# A nanobody against Bacillota acylphosphatase

The target was acylphosphatase from Bacillota: MVLRYHMLVSGLVQGVGFRYFVWQNALRLHLTGWVKNLDSGDVELEAEGPADQLDTFIKQVEKGSRFSRVEFVKVDAIEPTHSHSFEILN

The starting nanobody, numbered sequentially along its chain, was: QVQLVESGGALVQPGGSLRLSCAASGFAFSTVSTRWYRQAPGKEREWVAGMKSDDGSTSYEDSVKGRFTISRDDARNTVYLQMNSLKPEDTAVYYCNVVYGLLYWGQGTQVTVSS

This is the structural model for those sequences.
């Protein structure tokens, strides 16, 4: 069953390699979607794939990269778009 | 079977306190992050507080910092939201959620702060 989540990540998450960390983990888990920085300082992303891989991915995002500090991750379910890649958008 | 049930919502006067409960079956709260959201009539659901699975660290929306506290009782497999110094703008249906394979929501519990 393919799911798609919208996620909003707050904390020290810009300028610290966090989007690259997200991209690497998405590729490792065979997820598609995108990640981008927001003007607010938050990171926004969408990820699509199997439920168990998404569960693992969310936990990795919450832990964050070595130089990031993830305060919290908000998660909502959205309609799958059947995307084919995972991209950094800015 | 995964299930979340919120309880503890009530009518209280401004300045009052409530403790909400989110009781789980089918998984252990110690293995997942828990999120509290609220939704006032005619408004979008907004995040209130959360507890991360990895280190148990907590975070709060700015308008509730210092007034609300999230905690967990692993023996009862229950997450709490202690709400102090309640204001009319805290009036909402409060929901907990987790991701455990799928995204699960409880049914919600109504909090009304009114004189």
């Amino acid at each position: 069953m393919v799911l798609r989540y919208h996620m909003l990540v707050s904390g020290l998450v810009q300028g610290v390699g966090f989007r690259y960390f997200v991209w690497q983990n998405a590729l490792r888990l065979h997820l598609t979607g995108w990640v981008k920085n927001l003007d607010s300082g938050d990171v926004e992303l969408e990820a699509e794939g199997p439920a168990d891989q998404l569960d693992t991915f969310i936990k990795q995002v919450e832990k964050g990269s070595r130089f990031s500090r993830v305060e919290f991750v908000k998660v909502d379910a959205i309609e799958p778009t059947h995307s084919h890649s995972f991209e950094i958008l800015n | 079977q995964v299930q979340l049930v919120e309880s503890g919502g009530a009518l209280v006067q401004p300045g009052g306190s409530l403790r909400l409960s989110c009781a789980a079956s089918g998984f252990a709260f110690s293995t997942v992050s828990t999120r509290w959201y609220r939704q006032a009539p005619g408004k979008e659901r907004e995040w209130v507080a959360g507890m991360k699975s990895d280190d148990g660290s907590t975070s709060y929306e700015d308008s509730v910092k210092g007034r609300f506290t999230i905690s967990r009782d692993d023996a009862r497999n229950t997450v709490y939201l202690q709400m102090n110094s309640l204001k009319p703008e805290d009036t909402a249906v409060y929901y907990c959620n987790v991701v455990y394979g799928l995204l699960y929501w409880g049914q919600g519990t109504q909090v009304t702060v009114s004189s």

All complexes and binding outcomes described here were predicted by modeling rather than measured.

## CDR2 and binder position 102

With S53K, the predicted association of the binder with the target deteriorated sharply. Binder Ser53, in CDR2, had only grazed target Glu62. A lysine might have paired with that acid, but the variant could not be placed reliably on the target, and the starting sequence remained the working design.

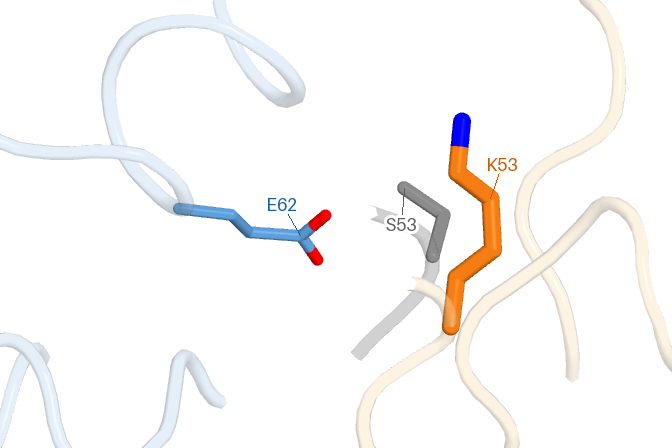
S53K is shown near Glu62, with the old side chain gray, the new one orange and target residues blue, as in all the close-ups. Here and below, any dashes link polar atoms that lie close in one sampled model; a bond that most other predictions lack is treated as absent in the text.

Predicted affinity following S57Y and L102N together turned out higher. In CDR2, Ser57 had made no lasting contact, whereas Tyr57 lay against target Arg69 and Glu71. In CDR3, Leu102 had packed against target Leu3, while Asn102 only brushed Leu3 and Tyr5. Binder Arg45 also lost its salt bridge to target Asp76, and binder Leu103 its backbone hydrogen bond to Tyr5. The tyrosine's broad ring may have outweighed these losses, but neither mutation was tested alone. Both entered the working design.

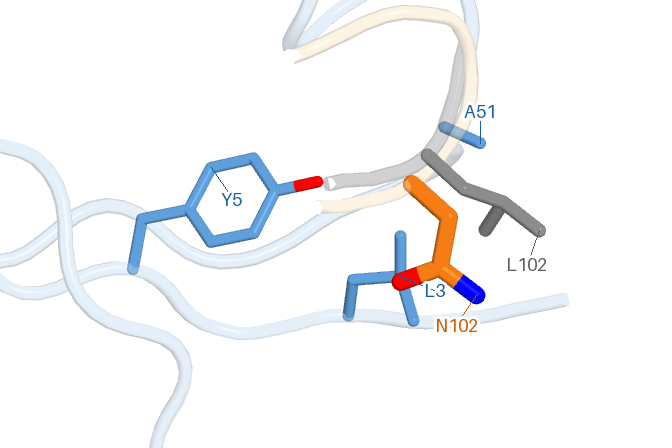
L102N is shown with target Leu3, Tyr5 and Ala51.

## The target's strands

As a result of L103N, much of the predicted affinity was lost. Leu103 in CDR3 had rested on target Asp76 and Ala77, and the asparagine variant had no dependable binding mode. A shorter, polar side chain probably could not replace that nonpolar packing, and leucine was kept.

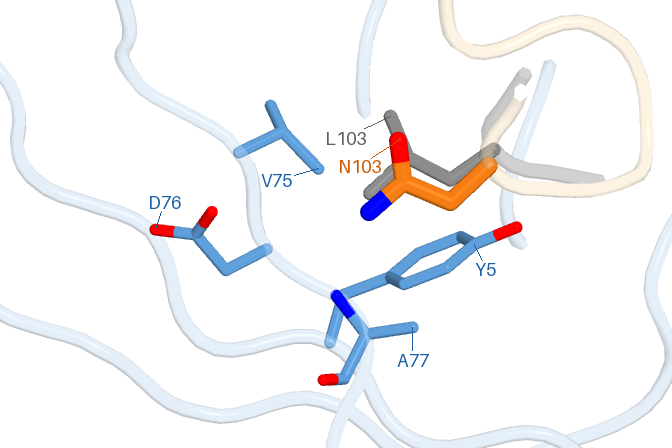
L103N is shown with target Tyr5, Val75, Asp76 and Ala77.

Carrying S59L, the binder formed a modeled interaction far weaker than that of the working design. Ser59 in CDR2 had packed against target Glu71 and hydrogen-bonded to its backbone. Leucine adds bulk and has no hydroxyl, either of which could explain why no convincing complex emerged. Serine stayed.

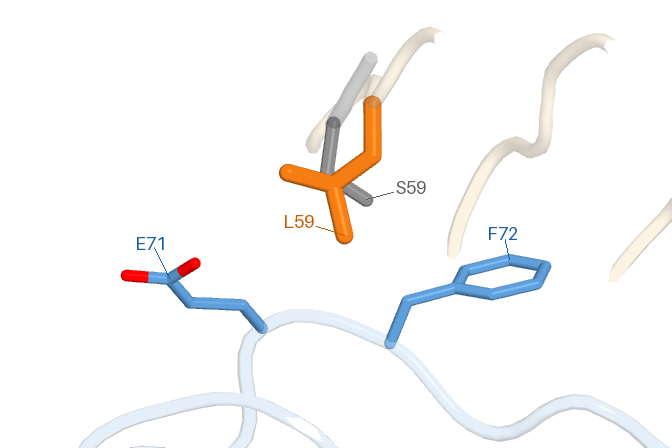
S59L is shown with target Glu71 and Phe72.

With V99K, the computed association worsened greatly. Val99 in CDR3 had sat against target Tyr5, Ile58 and Val75, a hydrophobic patch where strands meet a helix. The lysine variant found no settled position, plausibly because a long, charged side chain suited neither the space nor its chemistry, and it was dropped.

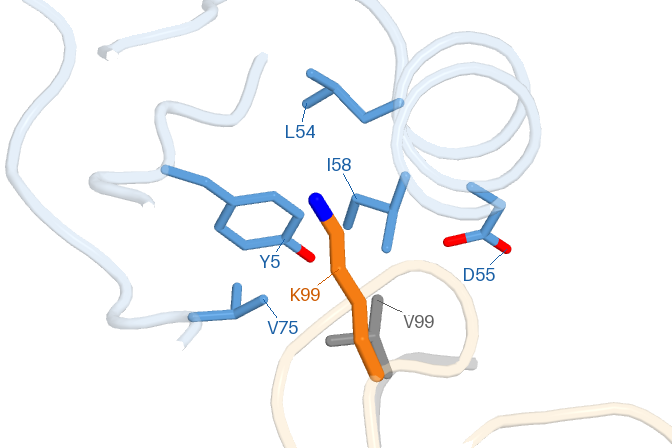
V99K, overlaid on the earlier design's pose, is shown with target Tyr5, Leu54, Asp55, Ile58 and Val75.

Affinity following N102D was predicted to be lower. Like the asparagine, binder Asp102 made only glancing contact with target Leu3 and Tyr5, so the contacts did not explain the decline. The new negative charge may have been unwelcome on a face that also carries target Asp52 and Asp55. Asn102 was retained.

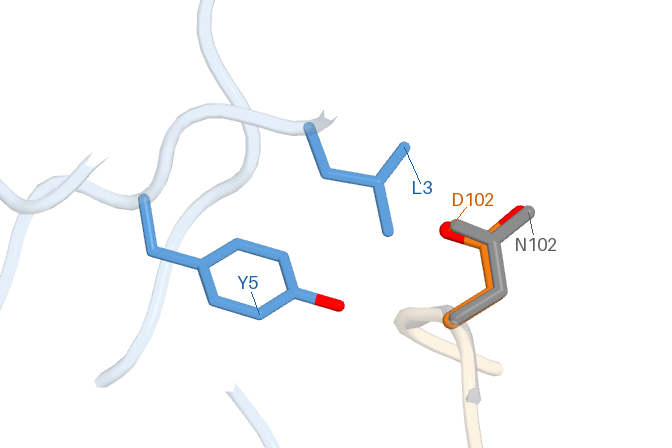
N102D is shown with target Leu3 and Tyr5.

L103F cost the binder some predicted affinity. Phe103 kept the leucine's contacts with target Asp76 and Ala77 and also reached Tyr5 and Val75. Elsewhere, binder Arg35 and Lys52 gained packing on target Phe72, and binder Tyr37 hydrogen-bonded to the backbone of Val75. More contact thus did not make a better design. Taken with L103N, this suggested that the site favored leucine's shape as well as its nonpolar character, and leucine again stayed.

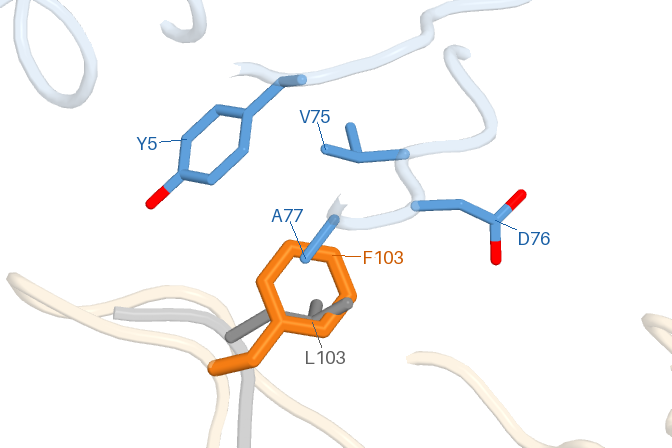
L103F is shown with target Tyr5, Val75, Asp76 and Ala77.

## Target Glu62 and the hydrophobic patch

Carrying S53K, now alongside Tyr57 and Asn102, the binder was predicted to interact far more weakly than the working design. As before, the serine's marginal contact with target Glu62 gave way to an unresolved complex, and the mutation was discarded. Lysine's length, or its charge near target Lys59, may have been responsible.

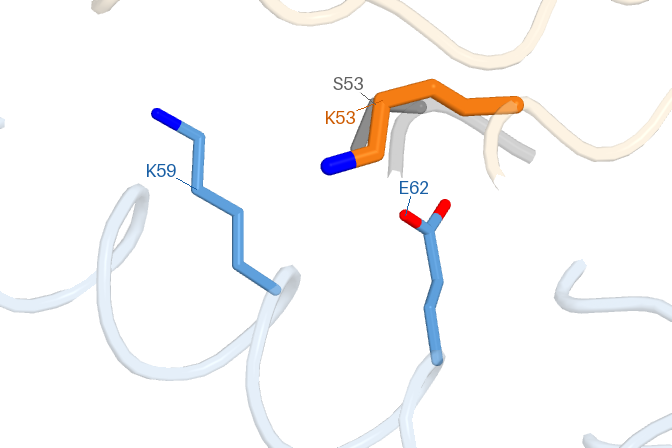
S53K is shown with target Lys59 and Glu62.

With S53N, the modeled association deteriorated. Asn53 grazed target Glu62 much as serine had, and binder Leu103 regained its backbone hydrogen bond to target Tyr5. Neither observation accounted for the loss. Serine was kept, as the larger side chains had offered no advantage.

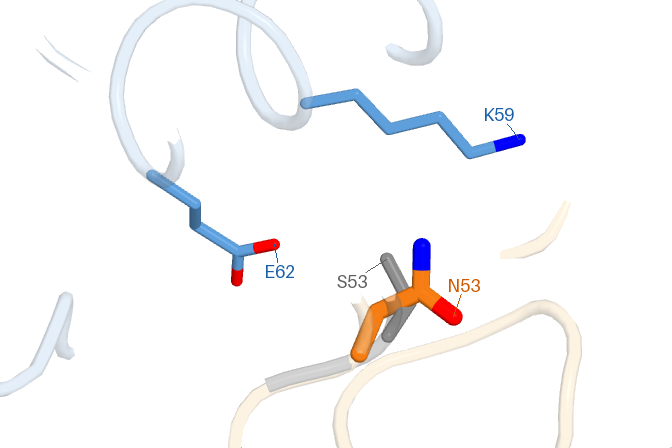
S53N is shown with target Lys59 and Glu62.

Computed affinity following K52Q turned out much lower. Lys52 in CDR2 had hydrogen-bonded to the backbones of target Glu62 and Val70, a role well suited to an ammonium group that can engage carbonyl oxygens. The shorter, neutral glutamine yielded no reliable complex and was not adopted.

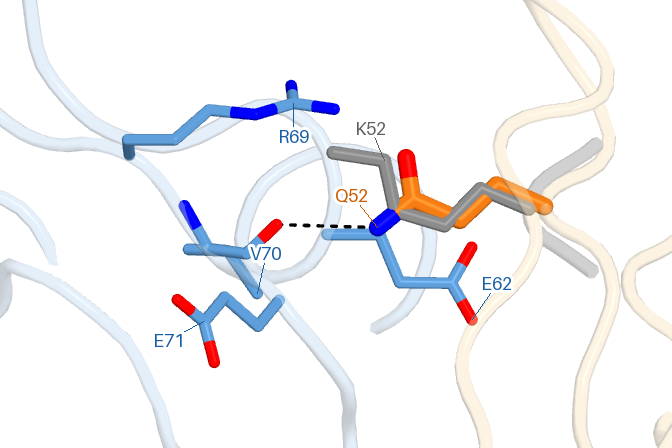
K52Q is shown with target Glu62, Arg69, Val70 and Glu71.

As a result of K52R, predicted affinity fell steeply. Binder Arg52 preserved the positive charge and the hydrogen bonds to the target's Glu62 and Val70 backbones, and it packed against Glu62 as well. These contacts left the loss unexplained, although the broad, flat guanidinium group may have fitted less well than lysine's compact tip. Lysine remained.

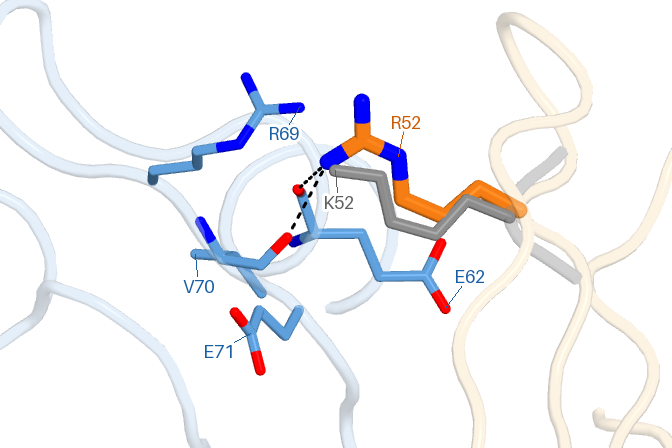
K52R is shown with target Glu62, Arg69, Val70 and Glu71.

Carrying V99Y, the binder made a far weaker computed interaction than the working design did. No trustworthy arrangement replaced the packing of Val99 on target Tyr5, Ile58 and Val75. Since both lysine and tyrosine had fared badly, the patch probably had room only for a compact side chain, and valine was kept.

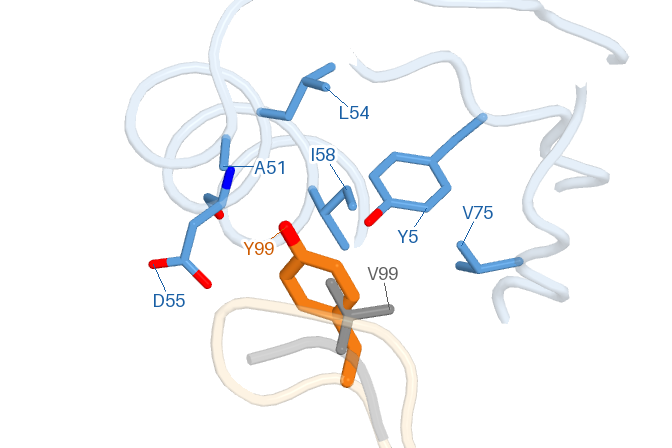
V99Y is shown with target Tyr5, Ala51, Leu54, Asp55, Ile58 and Val75.

With K52N, the predicted association declined severely. Binder Asn52 scarcely reached target Glu62 and made none of the lysine's hydrogen bonds to the backbone. Binder Trp47 also lost its packing on target Lys74, and Tyr57 its packing on Glu71. Lys52 stayed, and its replacements together implied that reach, charge and tip shape were needed in combination.

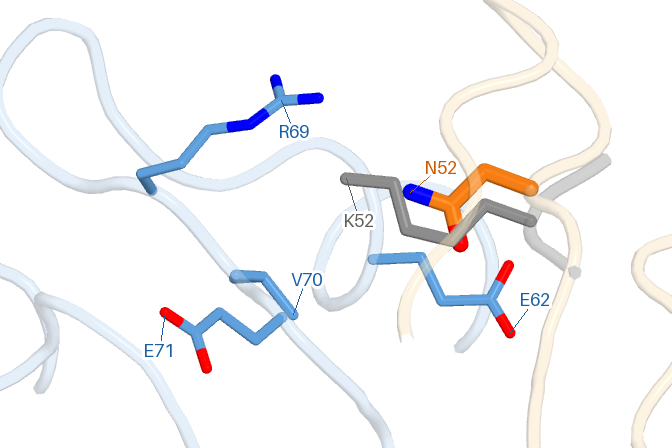
K52N is shown with target Glu62, Arg69, Val70 and Glu71.

## The target's helix and Phe72

Modeled affinity following G101H turned out higher. Gly101 in CDR3 had offered only a backbone hydrogen bond to target Asp55. His101 kept it and added side-chain hydrogen bonds to Asp52 and Asp55 on the helix, while binder Asn102 settled against target Leu3. The imidazole ring can donate hydrogen bonds to carboxylates and probably satisfied groups that glycine had left unused. The mutation joined the working design.

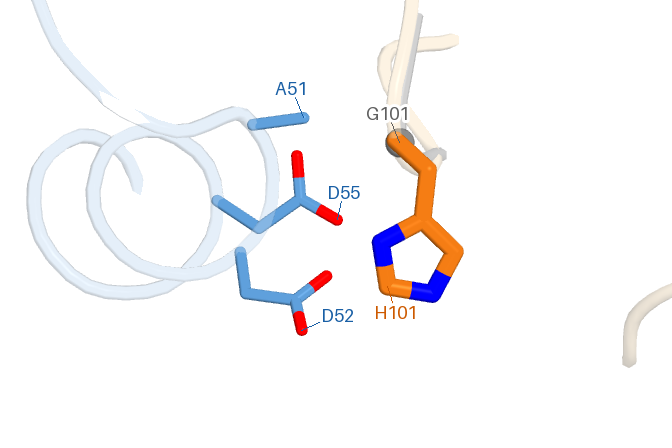
G101H is shown with target Ala51, Asp52 and Asp55.

As a result of R35A, the binder gained predicted affinity. Arg35 in CDR1 had formed a salt bridge with target Glu62, hydrogen-bonded to the backbone of Val73 and packed on Val75. Ala35 gave these up and lay against target Phe72, while binder Ser33 gained packing on Phe72 and Lys52 on Glu71. Accommodating a bulky, charged group beside these nonpolar residues may have cost more than its bonds returned. Ala35 was carried forward.

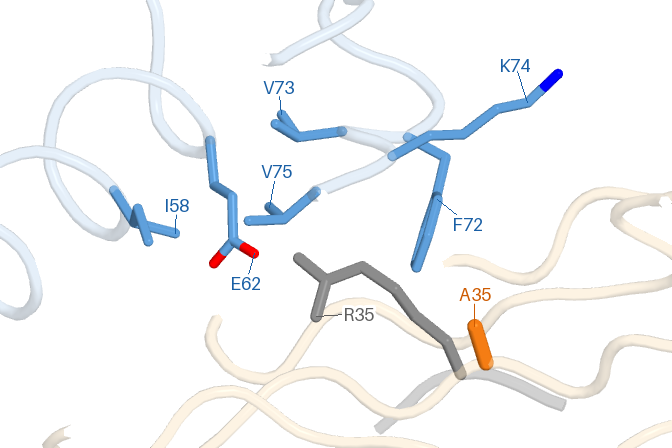
R35A is shown with target Ile58, Glu62, Phe72, Val73, Lys74 and Val75.

Carrying A35G and S53N, the binder formed a predicted interaction that roughly matched that of the working design. Gly35 retained only a trace of the alanine's contact with target Phe72, and binder Ser33 lost its packing on that ring. Asn53 brushed target Lys59 as well as Glu62, and binder Lys52 gained packing on Val70. S53N alone had been unfavorable in an earlier design, but the change of background prevented crediting glycine with a rescue. Neither mutation was kept.

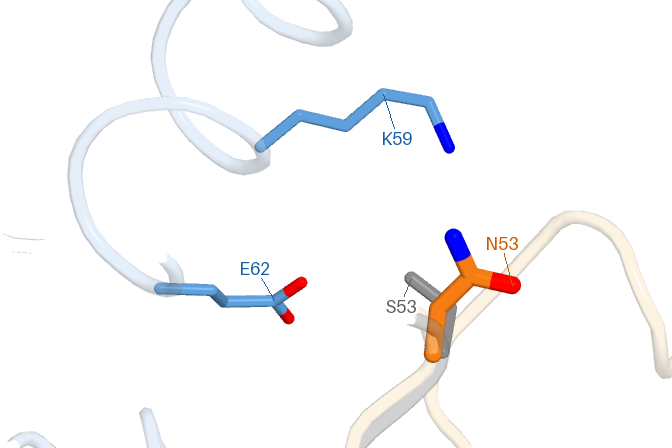
S53N is shown with target Lys59 and Glu62.

## The interface as a whole

The best design combined R35A, S57Y, G101H and L102N. Its complex was modeled with confidence, and its predicted binding was far better than that of the starting nanobody.

Its sequence was: QVQLVESGGALVQPGGSLRLSCAASGFAFSTVSTAWYRQAPGKEREWVAGMKSDDGYTSYEDSVKGRFTISRDDARNTVYLQMNSLKPEDTAVYYCNVVYHNLYWGQGTQVTVSS

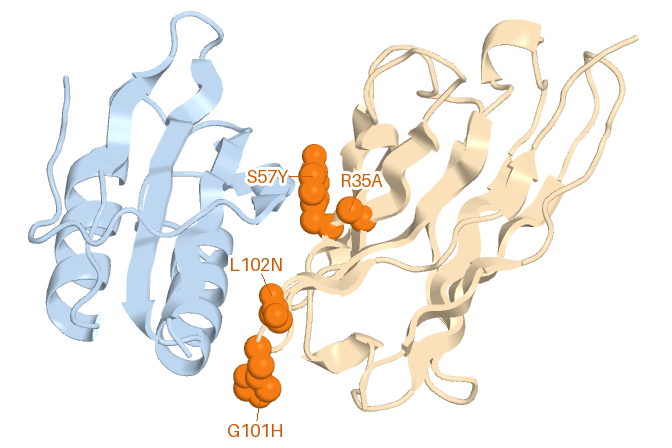
The final complex is shown with the target pale blue, the binder pale orange and the side chains that differ from the start as orange spheres.

The predictions favored a binder that spanned the target's helix and adjoining strands with closely fitted side chains. They called for lysine at position 52 to engage the backbones of target Glu62 and Val70, a compact hydrophobe such as valine at 99 against Tyr5, Ile58 and Val75, and leucine at 103 over Asp76 and Ala77. A hydrogen-bonding histidine at 101 suited target Asp52 and Asp55, and a small residue at 35 suited Phe72, on which binder Ser33 and Trp47 also packed. Tyr57 against target Glu71 and Asn102 against Leu3 were favored as a pair, and serine remained the best-supported choice at 53 and 59.

The models disfavored even conservative replacement of Lys52, long or bulky residues at 53, 59 and 99, negative charge at 102, and asparagine or phenylalanine at 103. They also preferred alanine at 35 to a salt-bridging arginine, suggesting that on this target the fit of a side chain mattered more than the number of contacts it made.